Designing a minibinder against a Streptomyces DUF4404 protein

The target, a DUF4404 domain-containing protein from Streptomyces (possibly just one domain of it): MPNRPAGDHLEGLRARVAAGGEHGLTPAEHEELQRLLDRAGRDGARDDPGLAESLEEAALRFEARHPSVSAALRTVGVNLANLGI

The starting binder, 79 residues long: MSERERRIRTLSAQFQALAEEYIGILERQGLEESAEEVREIKEKLEEAEEEEDMLYYIEQLNDLLYEALDEIIEAEASS

The site is mostly helical, taking in the target's His9 to Arg16 and Pro67 to Asn82, with loop residues such as Ile85 alongside. The binder's first helix lies along target Pro67, Ala71, Arg74, Thr75 and Val78, while its third reaches target His9, Arg16, Ser68, Ala72 and Asn79. Every structure and outcome here is a computed prediction, presumably a reasonable guess but never a measurement.

Each candidate is made from the running best and compared with it. All substitutions are in the binder.

How does the starting design respond to L18F and I25L, both in the first helix?

Result: The candidate ranks worse and is set aside. Phe18 lies against the same target residues as Leu18, namely Arg74, Thr75 and Val78. Leu25 keeps the contact with target Pro67 and adds Ser68. A rigid aromatic ring may fit this helix surface less comfortably than leucine, but the contacts show no obvious defect.

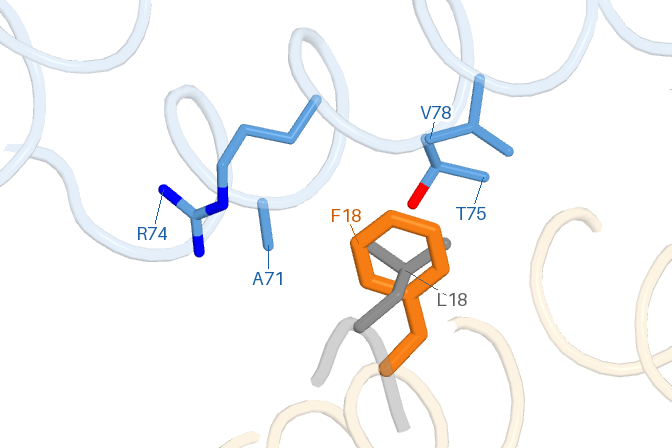
L18F beside target Ala71, Arg74, Thr75 and Val78, with the old side chain in gray, the new one in orange and target residues in blue. Only one of the repeated predictions is pictured each time, with dashes for its possible hydrogen bonds; the text follows the consensus of the predictions, so the two can differ.

What happens with D70L and E76W in the third helix?

Result: This pair ranks far worse, and the binder can no longer be placed reliably. Binder Asp70 only grazes target His9 in the starting design, whereas Glu76 forms a salt bridge with target Arg16 and a hydrogen bond to Ser68. Tryptophan brings bulk and no charge to that polar spot, making it a plausible cause.

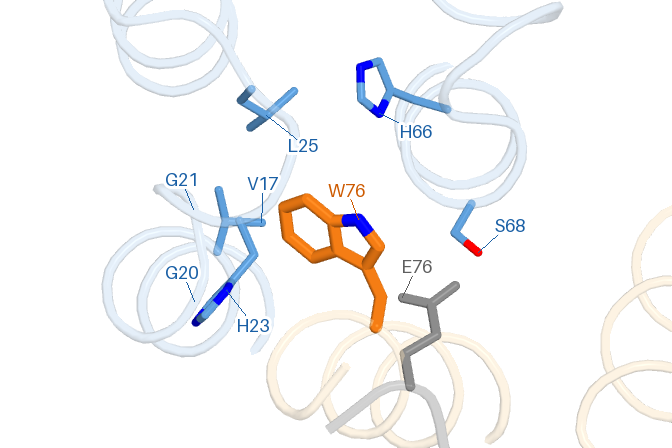
E76W with target residues including Val17, His23, His66 and Ser68.

What do R7K and Y22T do to the first helix's side of the interface?

Result: The ranking is far worse, with no dependable binding arrangement predicted. In the running best, Arg7 rests against target Ile85, while Tyr22 covers target Ala71 and hydrogen-bonds to Thr75. Lysine preserves arginine's charge, but threonine has neither tyrosine's reach nor its broad ring, so Y22T looks the more disruptive substitution.

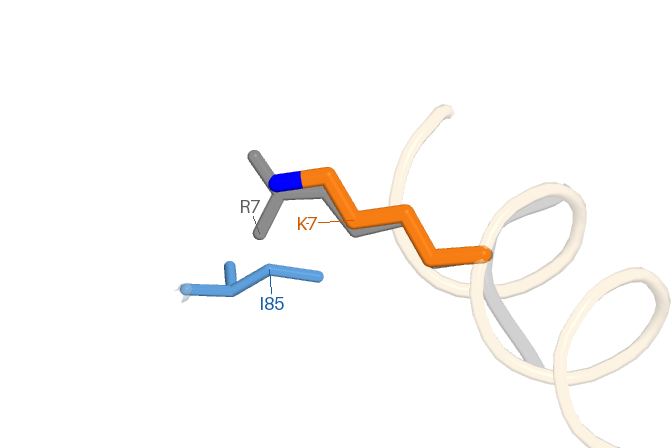
R7K near target Ile85, with the candidate superimposed on the earlier design's pose.

How do the neighboring third-helix substitutions I72L and I73A fare?

Result: They rank far worse and leave the binder's position uncertain. The original Ile72 meets target Ser68, and Ile73 leans on target Arg16. Alanine removes most of the carbon surface that can lie along an arginine's long stem, while leucine changes the shape next door. Either could matter.

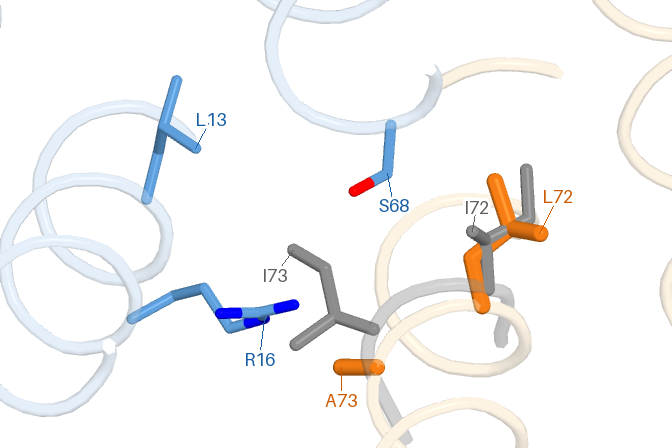
I73A and I72L near target Leu13, Arg16 and Ser68, superimposed on the earlier design's pose.

What about F15L in the first helix with E76A in the third?

Result: The two rank about the same, so the starting design remains the running best. Leu15 takes over Phe15's nonpolar contact with target Val78. Ala76 loses the bonds to target Arg16 and Ser68, but binder Glu74 now pairs with Arg16, and Gln14 gains a hydrogen bond to target Asn82. Glu76 thus seems replaceable, perhaps because a nearby acid can step in.

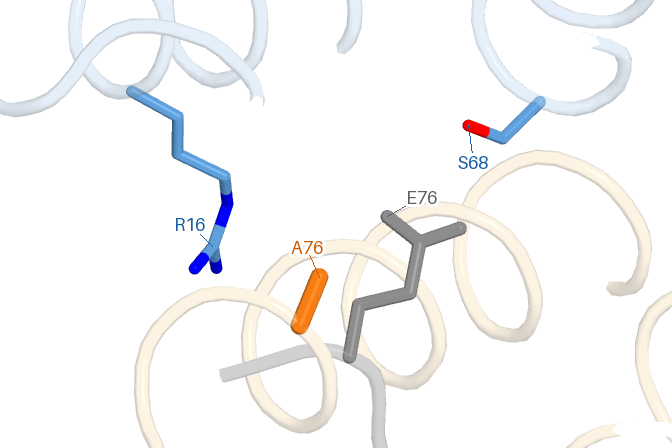
E76A beside target Arg16 and Ser68.

Where do L11A in the first helix and S79N at the binder's C-terminus lead?

Result: The candidate ranks better and becomes the running best, carrying both substitutions forward. Ala11 still touches target Asn82, as Leu11 did, and the binder's last residue has no stable target contact in either form. Elsewhere, binder Gln14 hydrogen-bonds to Asn82 and Leu55 reaches target Ile85. A smaller residue at 11 may let this end settle closer, though its effect is not isolated.

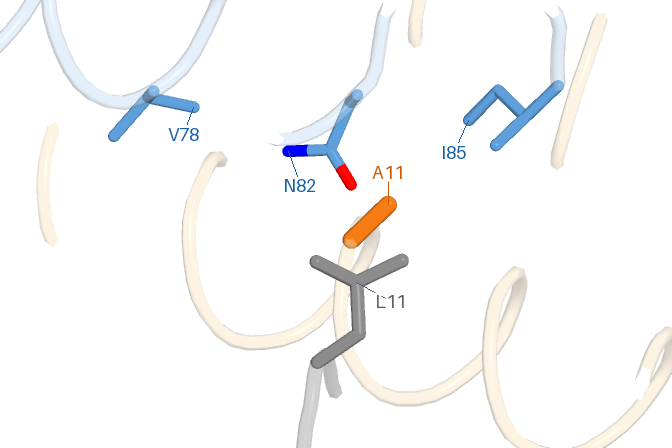
L11A with target Val78, Asn82 and Ile85.

What follows from M1P at the N-terminus and I73M in the third helix?

Result: This design ranks better, and both substitutions enter the running best. Binder position 1 makes no lasting target contact before or after. Ile73 touches target Arg16 and Gly20, whereas Met73 lies across Leu13, Arg16 and Ser68. Methionine is long, flexible and unbranched, which probably helps it reach nonpolar Leu13 while staying alongside the arginine.

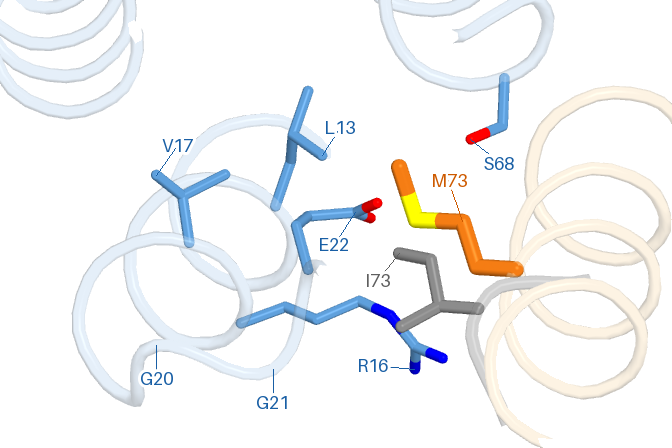
I73M among target residues including Leu13, Arg16, Gly20 and Ser68.

How does R7K do when paired with E74M in the third helix?

Result: The ranking is essentially unchanged, and neither is kept. Arg7 in the running best hydrogen-bonds to the backbone of target Leu83 but sits near the like-charged Arg46. Lys7 gives up both and just brushes target Asn82. Binder position 74 hardly meets target Arg16 as either residue. Tolerance of lysine here adds suspicion to Y22T in the earlier pair, although the surrounding design has changed.

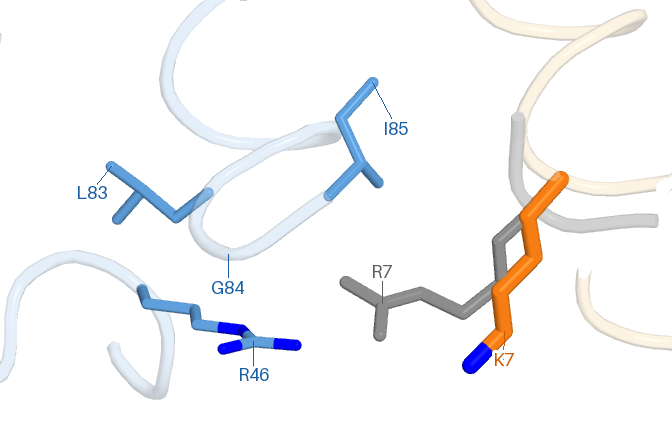
R7K near target Arg46, Leu83, Gly84 and Ile85.

What is the effect of Q14L and E21Y, both in the first helix?

Result: Together they rank far worse, and no trustworthy complex emerges. Binder Gln14 normally touches target Val78 and hydrogen-bonds to Asn82, a bond leucine's side chain cannot make. Glu21 touches target Ala71 and forms a salt bridge with Arg74, and tyrosine replaces that charge with a large ring. The separate effects are unknown.

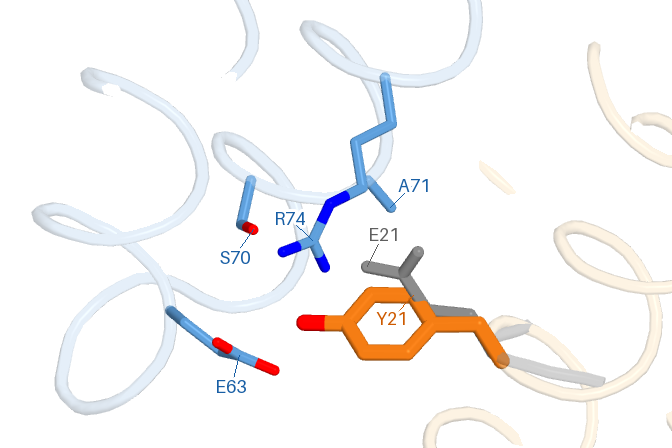
E21Y near target Glu63, Ser70, Ala71 and Arg74, superimposed on the earlier design's pose.

What comes of L69V and D70L, side by side in the third helix?

Result: This candidate ranks level with the running best, which stays. The shorter Val69 keeps target Ala72 but loses Leu13. Leu70 trades the salt bridge that Asp70 now makes with target Arg16 for nonpolar contact with Leu13 and Arg16, so one residue may cover what the other vacates. Since D70L is tolerated here, E76W is the likelier problem in the earlier pairing.

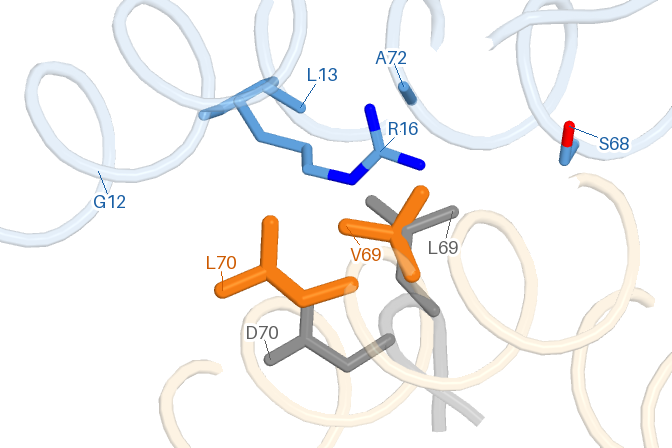
L69V and D70L with target Gly12, Leu13, Arg16, Ser68 and Ala72.

How does the first helix take A11L and E21D?

Result: The design ranks far worse. Leu11 touches target Ala81 as well as Asn82, yet the binder loses Gln14's bond to Asn82, Leu55's contact with Ile85 and Arg7's bond to the Leu83 backbone. The Gln14 and Leu55 contacts arrived with Ala11, suggesting that leucine props this end away. Asp21 also contributes a change, keeping the salt bridge to target Arg74 but no longer touching Ala71.

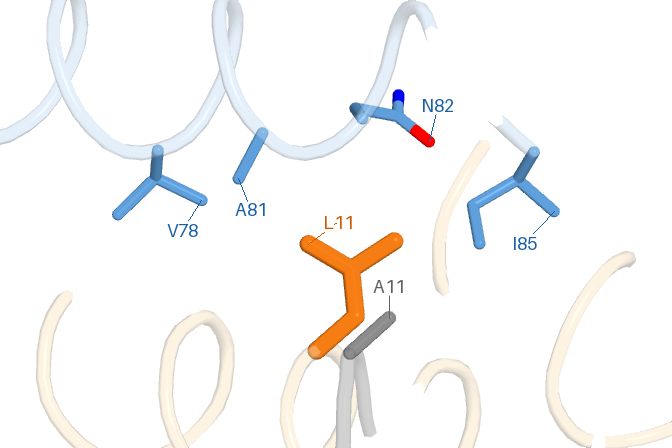
A11L beside target Val78, Ala81, Asn82 and Ile85.

What about L18M in the first helix and A77V near the end of the third?

Result: They too rank far worse. Met18 retains Leu18's target partners, Arg74, Thr75 and Val78, and Val77 loses only a faint touch on target His23. Hydrogen bonds from binder Arg7 to the target's Leu83 backbone and from binder Asp63 to target His9 disappear. These changes hardly explain so large a drop, though both replacements of Leu18 so far occur in poorer candidates.

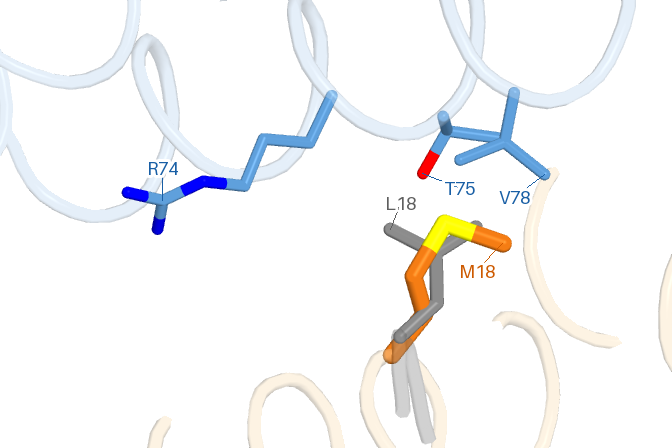
L18M against target Arg74, Thr75 and Val78.

How do L69H and E76R in the third helix compare with the running best?

Result: The pair ranks far worse. His69 keeps target Leu13 but shifts from Ala72 to Ser68, placing a polar ring at a largely nonpolar spot. Arg76 loses Glu76's hydrogen bond to target Ser68 and may be unwelcome in the neighborhood of positively charged Arg16. Binder Met73 also lets go of Ser68, and Arg7 of the Leu83 backbone.

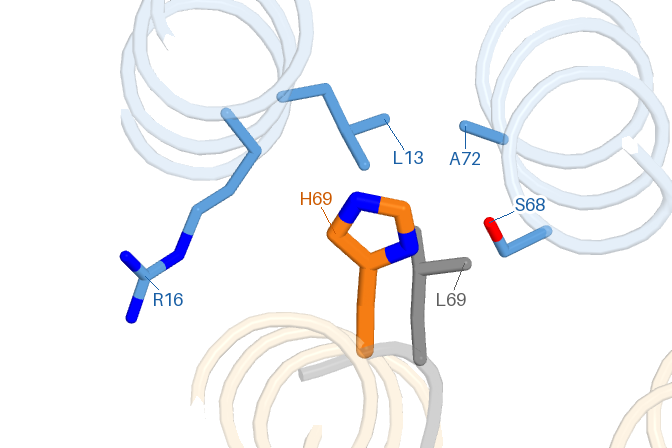
L69H with target Leu13, Arg16, Ser68 and Ala72.

What do E21V in the first helix and M73T in the third bring?

Result: This combination ranks worse. Val21 touches target Arg74 but loses the salt bridge and the Ala71 contact. Thr73 hydrogen-bonds to target Arg16 but no longer reaches Leu13 or Ser68. Binder Glu76 replaces Asp70 as Arg16's charged partner, while Tyr66 loses target Thr75 and Asp63 loses target His9. The new polar bonds apparently fail to repay the lost contacts.

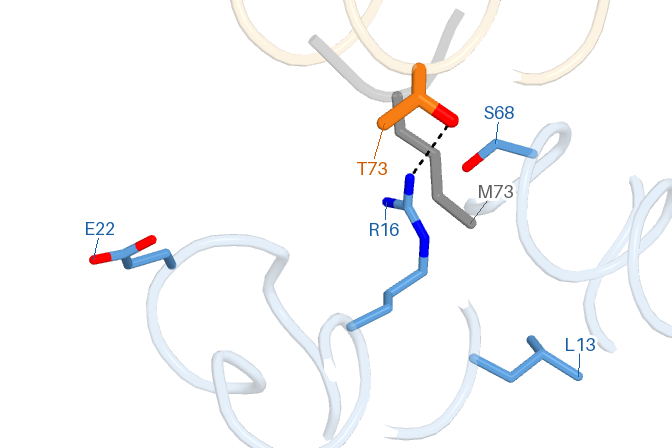
M73T near target Leu13, Arg16, Glu22 and Ser68.

What happens when I25L in the first helix accompanies Y66W in the third?

Result: The candidate ranks better, and both substitutions join the running best. Leu25 rests against target Pro67 just as Ile25 did. Trp66 keeps Tyr66's contacts with target His9 and Thr75 and extends to Leu10 and Leu13, so its larger ring, covering more hydrophobic surface, is the likely source of the gain. Binder Ile8 also meets target Ile85, while Arg7 loses the Leu83 backbone and Ala11 loses Asn82.

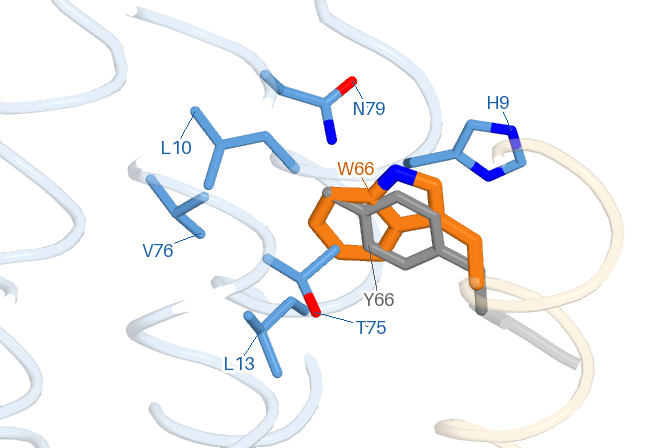
Y66W among target His9, Leu10, Leu13, Thr75, Val76 and Asn79.

How do F15Y in the first helix and E59Y in the third fare?

Result: They rank about the same and are not adopted. Tyr15 keeps the contact with target Val78 and, like binder Trp66, gains a hydrogen bond to target Asn79. Tyr59 exchanges Glu59's bond with target Asn3 for one to the Ile85 backbone, and binder Leu69 loses target Leu13. Extra hydrogen bonds may gain little when the same groups could otherwise bond to water.

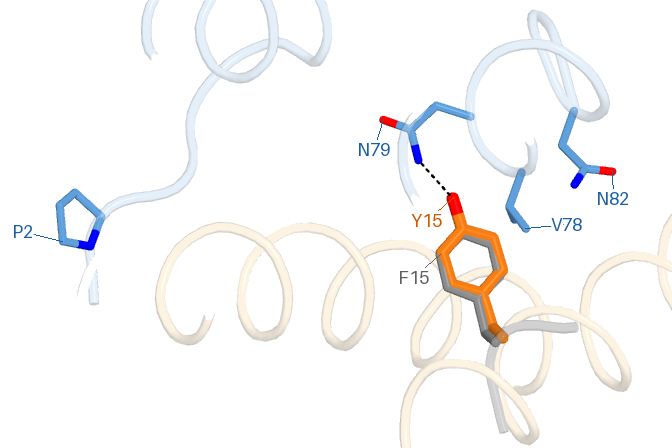
F15Y beside target Pro2, Val78, Asn79 and Asn82.

What is the outcome of E21I in the first helix with M73F in the third?

Result: The ranking holds steady, as does the running best. Ile21 makes only glancing contact with target Ala71 and Arg74, without a salt bridge. Phe73 covers target Leu13, Arg16 and Ser68 like Met73, missing only Val69. The bridge to Arg74 therefore seems dispensable here, unless phenylalanine offsets its loss.

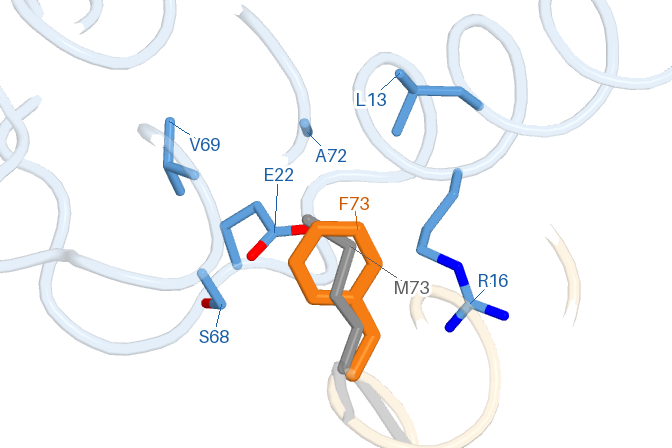
M73F with target Leu13, Arg16, Glu22, Ser68, Val69 and Ala72.

The overall best carries M1P, L11A, I25L, Y66W, I73M and S79N. It ranks far better than the start, and its interface is predicted with confidence.

The final sequence: PSERERRIRTASAQFQALAEEYIGLLERQGLEESAEEVREIKEKLEEAEEEEDMLYYIEQLNDLLWEALDEIMEAEASN

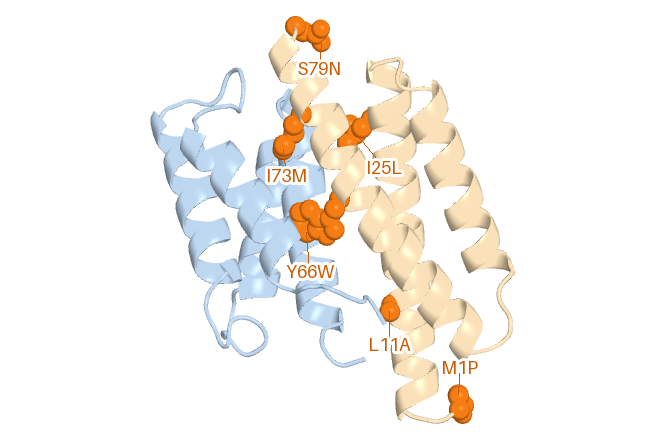
The whole final complex, with the target in pale blue, the binder in pale orange and side chains that differ from the start as orange spheres.

What does this target want from a binder? The predictions favor broad nonpolar coverage around target Leu10 and Leu13: tryptophan at binder position 66, an aliphatic residue at 69, and a sizeable hydrophobic one such as methionine or phenylalanine at 73. On the first helix they favor a small residue at 11, Gln14 bonding to target Asn82, Leu18 over target Arg74, Thr75 and Val78, and Tyr22 against target Ala71 and Thr75. Binder position 15 accepts leucine, phenylalanine or tyrosine beside target Val78, and Leu25 suits target Pro67.

Individual salt bridges to target Arg16 and Arg74 appear negotiable, though glutamate remains a safe choice at binder position 21. Since every substitution came with a partner, the cautions are inferences: the predictions argue against bulk at 11, replacing Leu18, shortening 22 or 73, histidine at 69, and tryptophan or arginine at 76.